# A minibinder against an archaeal proteasome assembly chaperone

The target was an archaeal protein of the proteasome assembly chaperone family, and the binder had 70 residues. All structures and binding effects here were computed, and would need experiments to confirm them.

Target sequence: MEYIHIMEIAKLSSMHPLLVVGLPGMGMVGASAANFLIENSTRSVISHLIYPFELRRLISSTSNGFLRDNSIKLHSVSIPEFSYDLFVLTGAAQPSYNLTQYLLAYNTLRIVKNFGCEYVITLGGYQTTSPERRRVFFTTNDVTLFHIAESLGLHTFGGTVTGAAGLFVGISPLLNLKSICLLCETLGIYSDSEASTTILSHFYRLISRLSPSPSP

Starting design: MTERERISNLISTLMGRLDAFDEQGSRMPPSTVLRYLQMIRDDARKVIPADTEQARRFYARIDRMIARLS

Folding the sequences together gives this model.
Amino acid sequence: MEYIHIMEIAKLSSMHPLLVVGLPGMGMVGASAANFLIENSTRSVISHLIYPFELRRLISSTSNGFLRDNSIKLHSVSIPEFSYDLFVLTGAAQPSYNLTQYLLAYNTLRIVKNFGCEYVITLGGYQTTSPERRRVFFTTNDVTLFHIAESLGLHTFGGTVTGAAGLFVGISPLLNLKSICLLCETLGIYSDSEASTTILSHFYRLISRLSPSPSP
Amino acid sequence: MTERERISNLISTLMGRLDAFDEQGSRMPPSTVLRYLQMIRDDARKVIPADTEQARRFYARIDRMIARLS
């Protein structure tokens, strides 16, 4: 049994690619933000289907053995205002097995690295009982990203980042990728559109600081 | 965060990955586990110098895991 299967279904073509990870989690903050980027692009193409064949899927499907469509999708996304083309990773669920989560992150990072990706931005929710301030916390493996995040008024995060968002940041240096995780405060009970809007606003400002202004 | 701290954090993360292979990798074909371990070691050699005790322990461990599966 392999824990993950990946199918390339469209050829990627990208100038200055940047990976955005927004998988389902607390308040659906990351997934909703990722879907907004896809839905508000001038062009979006699914390039890869990623099938976690983990124990959870095997349990839910073993009686008839057929593959359920719980794929995670890597999208190539064009938004004209950005100097980067985006790879956007999102899907119906996160894998639950530790090894499958690592394999998802490692394989996705290798794919985008091979297309010349330099930056990874993961988006998620930070569960709190009092989310009214809508603070956005960050953790990063890169000094330049750290200084940009500070200049934008983002808050350092001193806790444990669980799930795929943390794994992408934690292992991205293995592939010499610069990464930052953004977490917006949310109750985490239901889909939180205010948190998703807030994290998108900070994402837009962050990515604009990675794109040098045109020389006059 | 210093480059030494970045490398140390990466090694800690990778050691947790090797733990996951030990705990959950038995459900994978041994050839698939071997392939992933070789890929991880090759990538690590590009960014983790073997100049600390932590790094040497990591390389010794992944080398032993690869040898057992070879």

The starting design laid two helices across the target. On helix 1, Leu10, Thr13 and Leu14 covered target Gly170 to Leu174, while Arg17 through Arg27 ran past target Tyr102 and Leu99 toward the N terminus. Helix 2 set Tyr36, Met39, Ile40 and Asp43 around target Tyr106, with Val47 against target Leu174. Each candidate was compared with the incumbent, the best design so far.

## Helix 1 beside target Gly170 and Leu174

The first candidate put serine in place of binder Thr13, which rested on target Gly170. As far as predicted binding went, the mutation was detrimental. Serine only grazed Gly170, although binder Arg27 picked up target Phe53. Glycine has no side chain to offer, so threonine's methyl group probably helped close the gap.

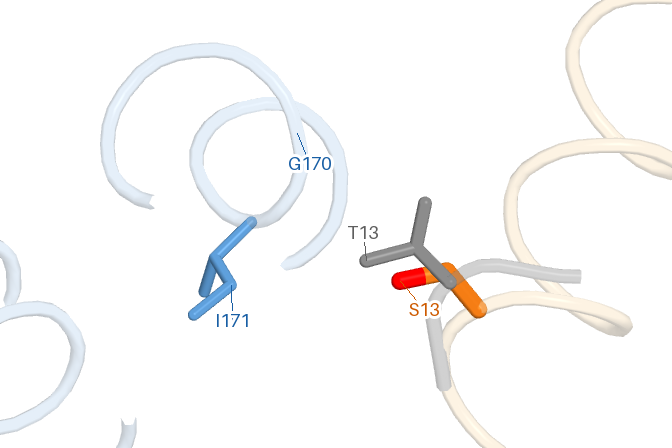
Serine in place of Thr13 near target Gly170 and Ile171, with the old side chain gray, the new one orange and target residues blue. Each close-up shows one of several predicted models, with close polar atoms joined by dashes; the text counts only contacts that most of the models share.

Next came isoleucine in place of binder Leu14, which lay against target Leu174. Predicted affinity stayed about the same, and the incumbent was kept. Isoleucine hardly reached Leu174, and binder Met28 left target Leu103, suggesting that neither contact was decisive.

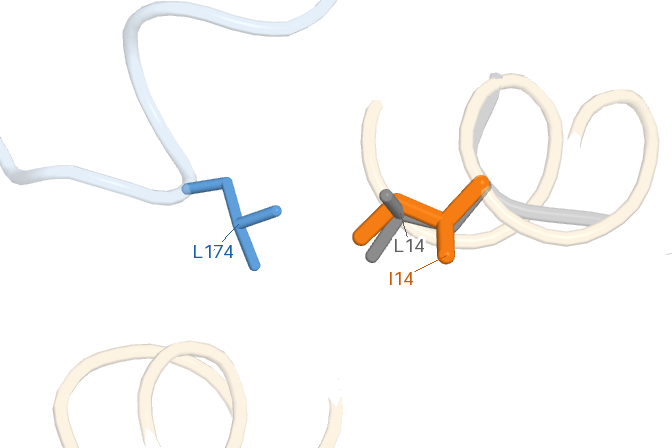
Isoleucine in place of Leu14, beside target Leu174.

## The target helix from Leu99 to Arg110, and its flanks

One candidate combined methionine in place of binder Gln24 with aspartate in place of Met39. Gln24 had touched target Leu99 and hydrogen-bonded to its backbone, while Met39 lay against target Tyr106 and Arg110. The variant's predicted affinity decreased. Met24 spread over Tyr3, Tyr97 and Leu99 but lost the bond to Leu99, and Asp39 formed a salt bridge with Arg110 but left Tyr106. Either loss could have been responsible.

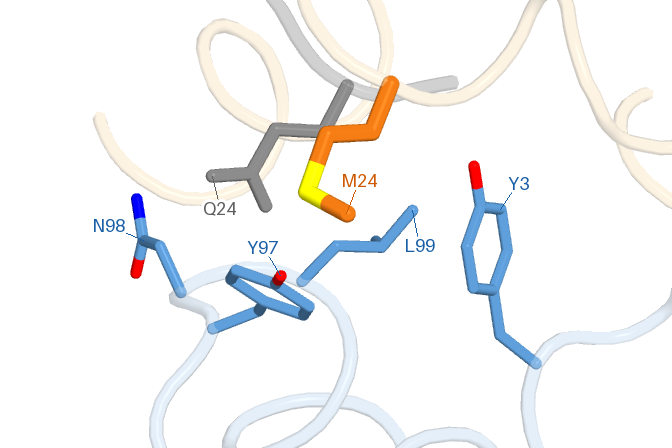
Methionine in place of Gln24, with target Tyr3, Tyr97, Asn98 and Leu99.

Binder Tyr36 nestled among target Leu103, Tyr106 and Asn107, hydrogen-bonding to the last. Phenylalanine in its place was predicted to be highly detrimental relative to the incumbent. The ring shifted to Leu99, Tyr102 and Leu103, and the backbone hydrogen bonds from binder Gln24 to target Tyr3 and binder Ile40 to target Tyr106 disappeared. Since only a hydroxyl was removed, its bond to Asn107 probably held the ring in position.

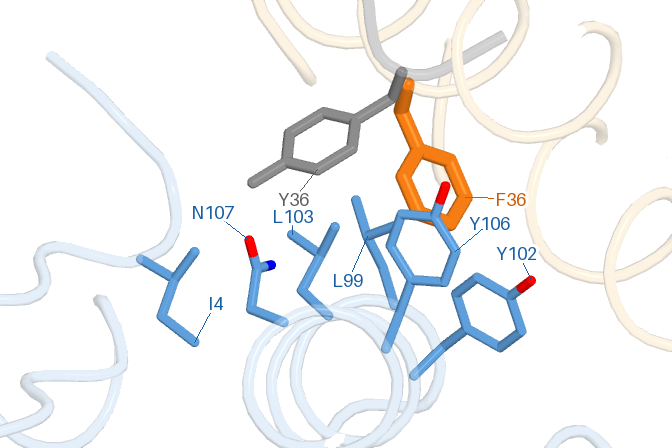
Phenylalanine in place of Tyr36, among target Leu99, Tyr102, Leu103, Tyr106 and Asn107.

Leucine was tried in place of binder Phe21, which leaned on target Leu99. For predicted binding, this was a loss. Leucine still met Leu99, so the contacts did not explain the result, though a smaller side chain may have filled the space less well.

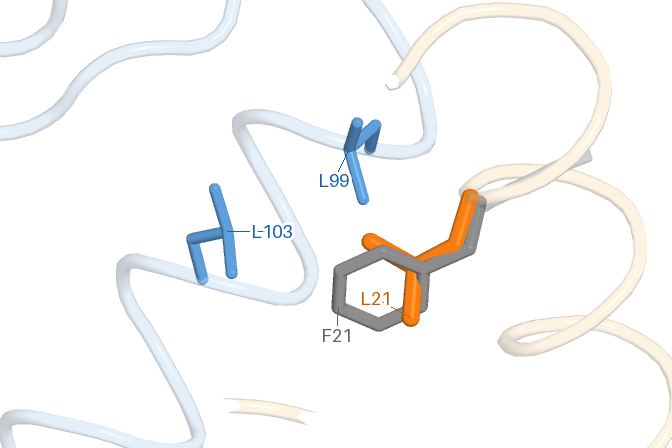
Leucine in place of Phe21, near target Leu99 and Leu103.

Phenylalanine in place of binder Leu10 came with valine in place of Ala20. The old residues touched target Pro173 and Leu174, and target Leu99, respectively. Together the mutations sharply lowered predicted affinity. Both kept their partners, Phe10 adding Ile171 and Val20 adding Asn98, and binder Arg35 gained a salt bridge with target Glu2. Crowding at either position was possible, but the contacts offered no clear cause.

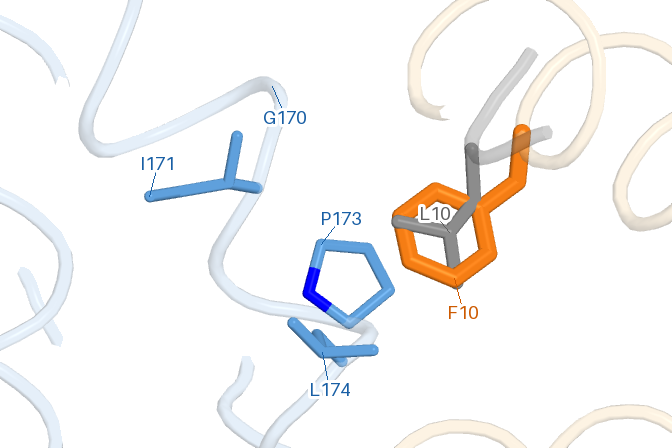
Phenylalanine in place of Leu10, with target Gly170, Ile171, Pro173 and Leu174.

Another candidate placed tryptophan at binder Phe21, the ring against target Leu99. Its predicted affinity fell steeply. Tryptophan reached both Leu99 and Tyr102, but binder Ala20, Met28 and Tyr36 lost their packing against target Leu99, Leu103 and Asn107, respectively. The larger ring probably displaced its neighbors. Taken with the leucine result, this suggested a space sized for phenylalanine.

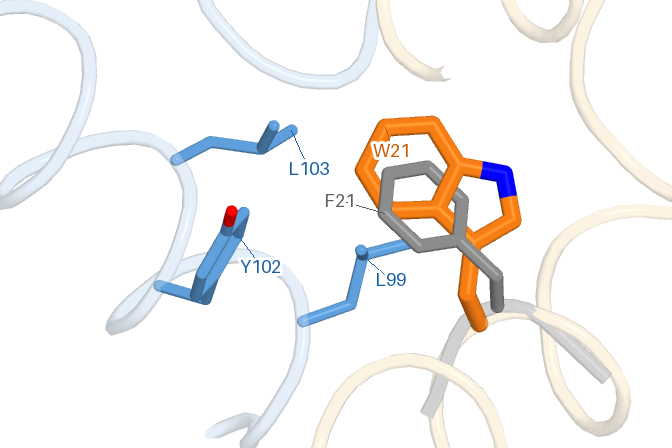
Tryptophan in place of Phe21, beside target Leu99, Tyr102 and Leu103.

Methionine in place of binder Tyr36, the partner of target Leu103, Tyr106 and Asn107, was likely to be far worse for binding than the incumbent. The binder could not be placed reliably, so its contacts were unknown. A flexible, nonpolar chain presumably replaced neither the ring nor the hydroxyl.

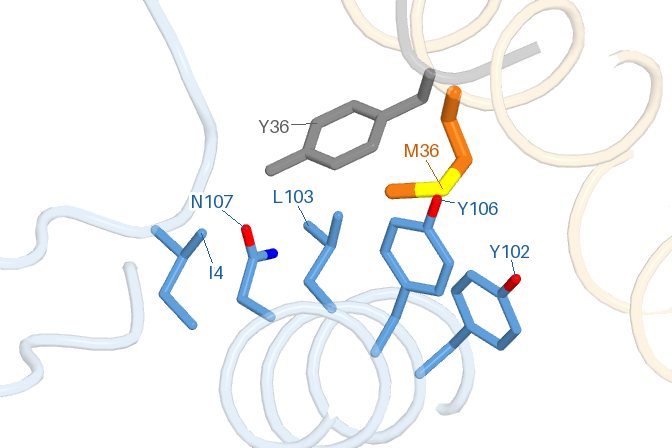
Methionine in place of Tyr36, with target Ile4, Tyr102, Leu103, Tyr106 and Asn107.

Serine in place of binder Ala20 was paired with tyrosine in place of Gln24. Both old residues touched target Leu99, and Gln24 also hydrogen-bonded to Leu99 and Tyr3. In terms of predicted binding the pair was neutral, and it was not retained. Both new residues met Leu99 and binder Thr32 gained target Glu2, but the hydrogen bonds were gone. Those bonds were apparently dispensable or compensated for.

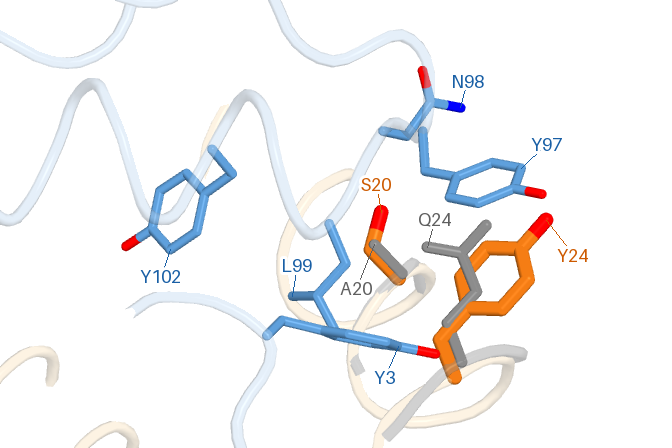
Tyrosine in place of Gln24 and serine in place of Ala20, near target Tyr3, Tyr97, Asn98, Leu99 and Tyr102.

## Around target Tyr106 and the Leu174 patch

Binder Asp43 hydrogen-bonded to target Tyr106, formed a salt bridge with Arg110, and touched Leu174 and Leu175. Glutamate in its place greatly reduced predicted affinity. No trustworthy binding arrangement emerged. Charge alone seemed insufficient: an extra methylene may have carried the carboxylate past the point where it could serve both Tyr106 and Arg110.

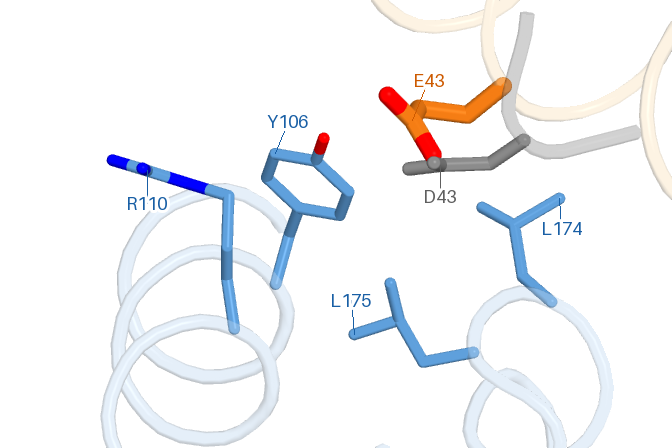
Glutamate in place of Asp43, with target Tyr106, Arg110, Leu174 and Leu175.

Lysine in place of binder Arg6, which skimmed target Asn141 and Val143, accompanied valine in place of Thr13, over target Gly170. The variant's predicted affinity was about maintained, and the incumbent stayed. Lys6 remained peripheral, Val13 kept the Gly170 contact, and binder Thr32 gained target Glu2. Set beside serine, valine suggested that threonine's branched shape mattered more than its hydroxyl.

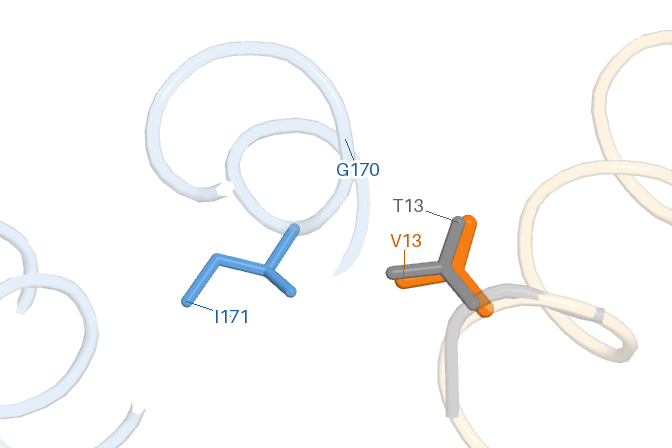
Valine in place of Thr13, next to target Gly170 and Ile171.

A further candidate had asparagine in place of binder Arg17, which lay on target Tyr102, and lysine in place of Asp43, the partner of target Tyr106 and Arg110. The pair was expected to bind far more weakly than the incumbent. Its position on the target was uncertain. Repulsion between Lys43 and Arg110 was a plausible cause, though shortening residue 17 may also have contributed.

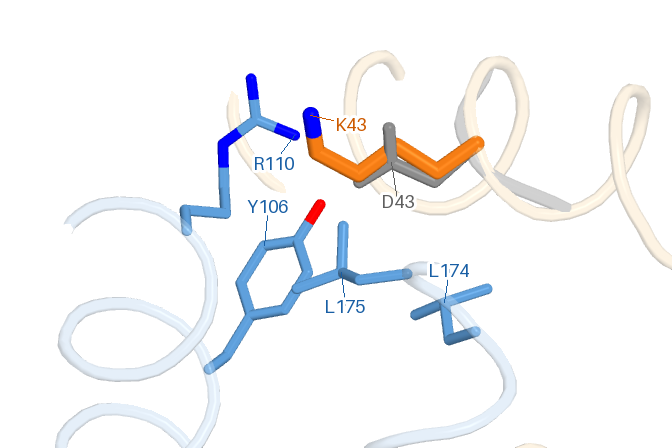
Lysine in place of Asp43, overlaid on the earlier design's pose, with target Tyr106, Arg110, Leu174 and Leu175.

Tyrosine in place of binder Leu10, by target Pro173 and Leu174, was combined with valine in place of Tyr36, by target Leu103, Tyr106 and Asn107. For predicted binding, the combination was severely detrimental. Again the model gave no dependable placement. Losing Tyr36 might have been enough, so the effect of Tyr10 remained unknown.

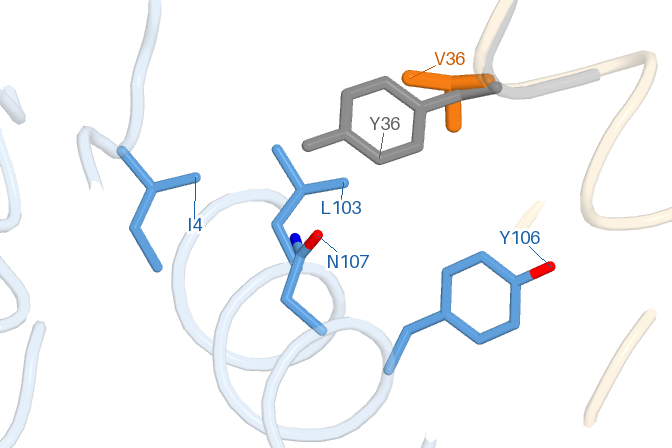
Valine in place of Tyr36, overlaid on the earlier design's pose, near target Ile4, Leu103, Tyr106 and Asn107.

Valine in place of binder Thr13, on target Gly170, returned alongside alanine in place of Tyr36, which had bonded to target Asn107. These mutations cut predicted affinity heavily. Val13 held its contact, but Ala36 merely brushed Leu99 and Leu103. Binder Ala20 and Gln24 came away from target Leu99, while Pro29 and Thr32 moved onto target Tyr3. Valine had been tolerated earlier, making the missing tyrosine the likelier cause.

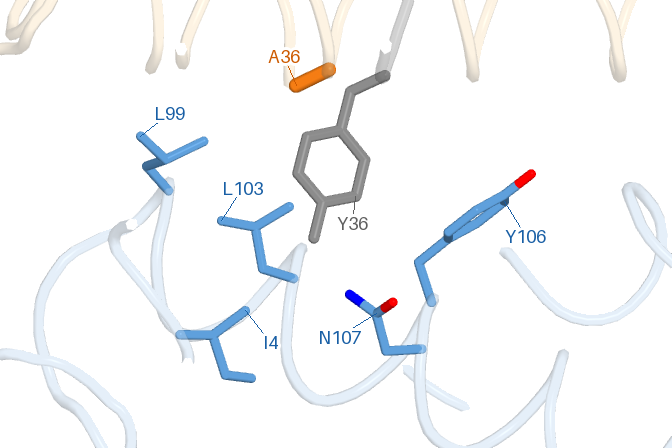
Alanine in place of Tyr36, with target Ile4, Leu99, Leu103, Tyr106 and Asn107.

## The target's N terminus and Asn98 to Tyr102

Glutamate was introduced in place of both binder Gln24, bonded to target Tyr3 and Leu99, and binder Thr32, which scarcely met target Glu2. Predicted affinity increased, and this candidate became the incumbent. Glu24 gave up Tyr3 but hydrogen-bonded to the backbone of Asn98 and Leu99. Glu32 lay against Glu2 and Tyr3 and bonded to the Tyr3 backbone, while binder Arg27 gained target Tyr97. Carboxylates suit exposed backbone NH groups, such as those at the start of a helix, so either mutation could have helped.

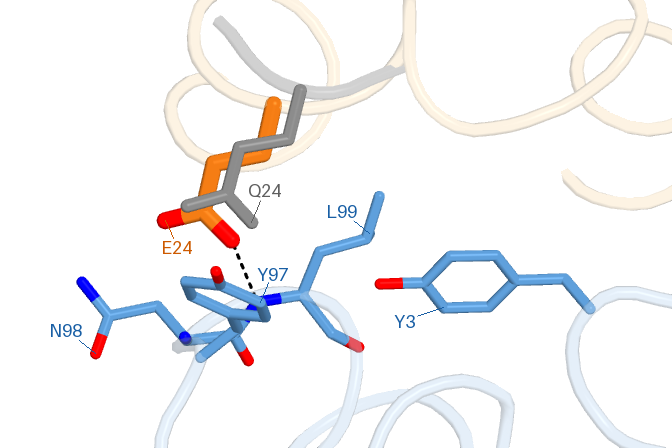
Glutamate in place of Gln24, beside target Tyr3, Tyr97, Asn98 and Leu99.

In that incumbent, binder Arg17 touched target Tyr102 and Leu167. Methionine in its place was predicted to benefit binding, and was carried forward with both glutamates. Met17 lay against Tyr102 and Tyr106. Binder Ala20 gained target Tyr102 as Phe21 and Ile40 left it, and binder Phe21 took over target Leu103 from Met28. A flexible, uncharged side chain probably suited this aromatic patch better than a partly buried charge.

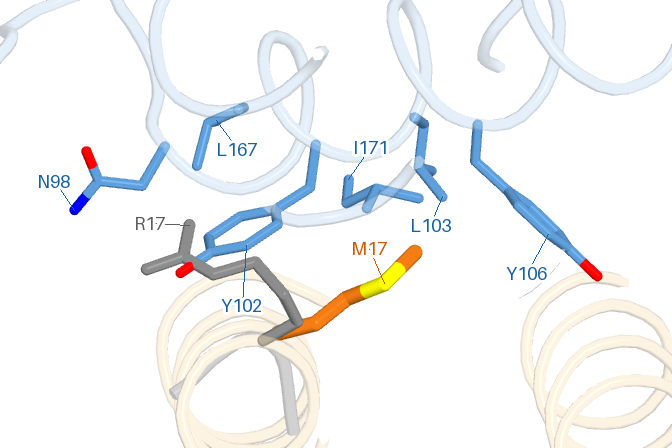
Methionine in place of Arg17, with target Asn98, Tyr102, Leu103, Tyr106, Leu167 and Ile171.

Glycine was then tried in place of binder Glu24, which bonded to the backbone of target Asn98 and Leu99. As far as predicted binding went, it was neutral, and Glu24 was kept. Glycine made only glancing contact with Leu99. The lost bonds therefore seemed to add little, hinting that Glu32 had supplied the earlier gain, although it was never tested alone.

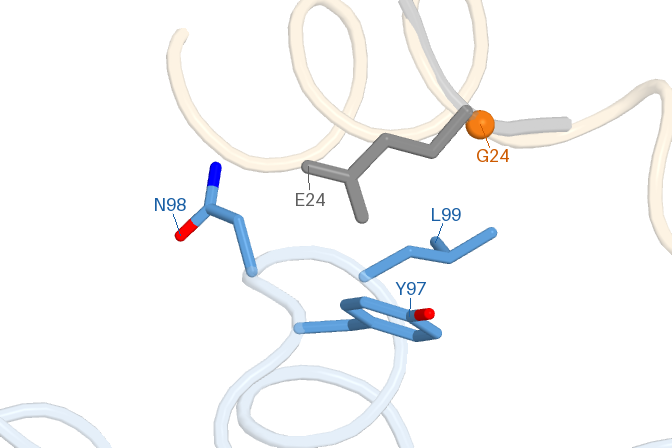
Glycine in place of Glu24, near target Tyr97, Asn98 and Leu99.

## The whole interface

The best design carried methionine in place of Arg17 and glutamate in place of Gln24 and Thr32. It was predicted to bind far better than the start, with a confidently modelled interface.

Final design: MTERERISNLISTLMGMLDAFDEEGSRMPPSEVLRYLQMIRDDARKVIPADTEQARRFYARIDRMIARLS

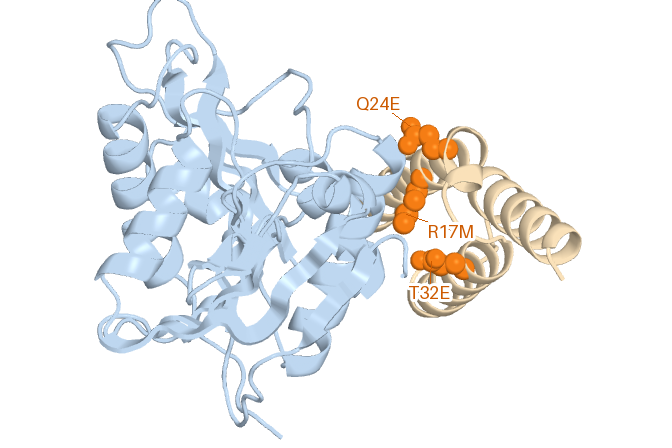
The final complex, with the target pale blue, the binder pale orange and the side chains that differ from the start as orange spheres.

## What this target wants from a binder

The predictions favored two precise anchors on binder helix 2: Tyr36, with its ring by target Leu103 and Tyr106 and a hydrogen bond to Asn107, and Asp43, bridging target Tyr106 and Arg110. Even phenylalanine and glutamate, their closest substitutes, fared badly.

On helix 1, they favored methionine at 17 against target Tyr102 and Tyr106, phenylalanine at 21 against target Leu99 and Leu103, and a small branched residue at 13 over target Gly170. Glutamate at 32 appeared to suit the target's N-terminal backbone, while position 24 was tolerant and position 14 accepted isoleucine.

They argued against resizing Phe21 or trimming Thr13 to serine. Aromatics at 10, valine at 20, aspartate at 39 and lysine at 43 also warranted caution, though each was tried only alongside another mutation.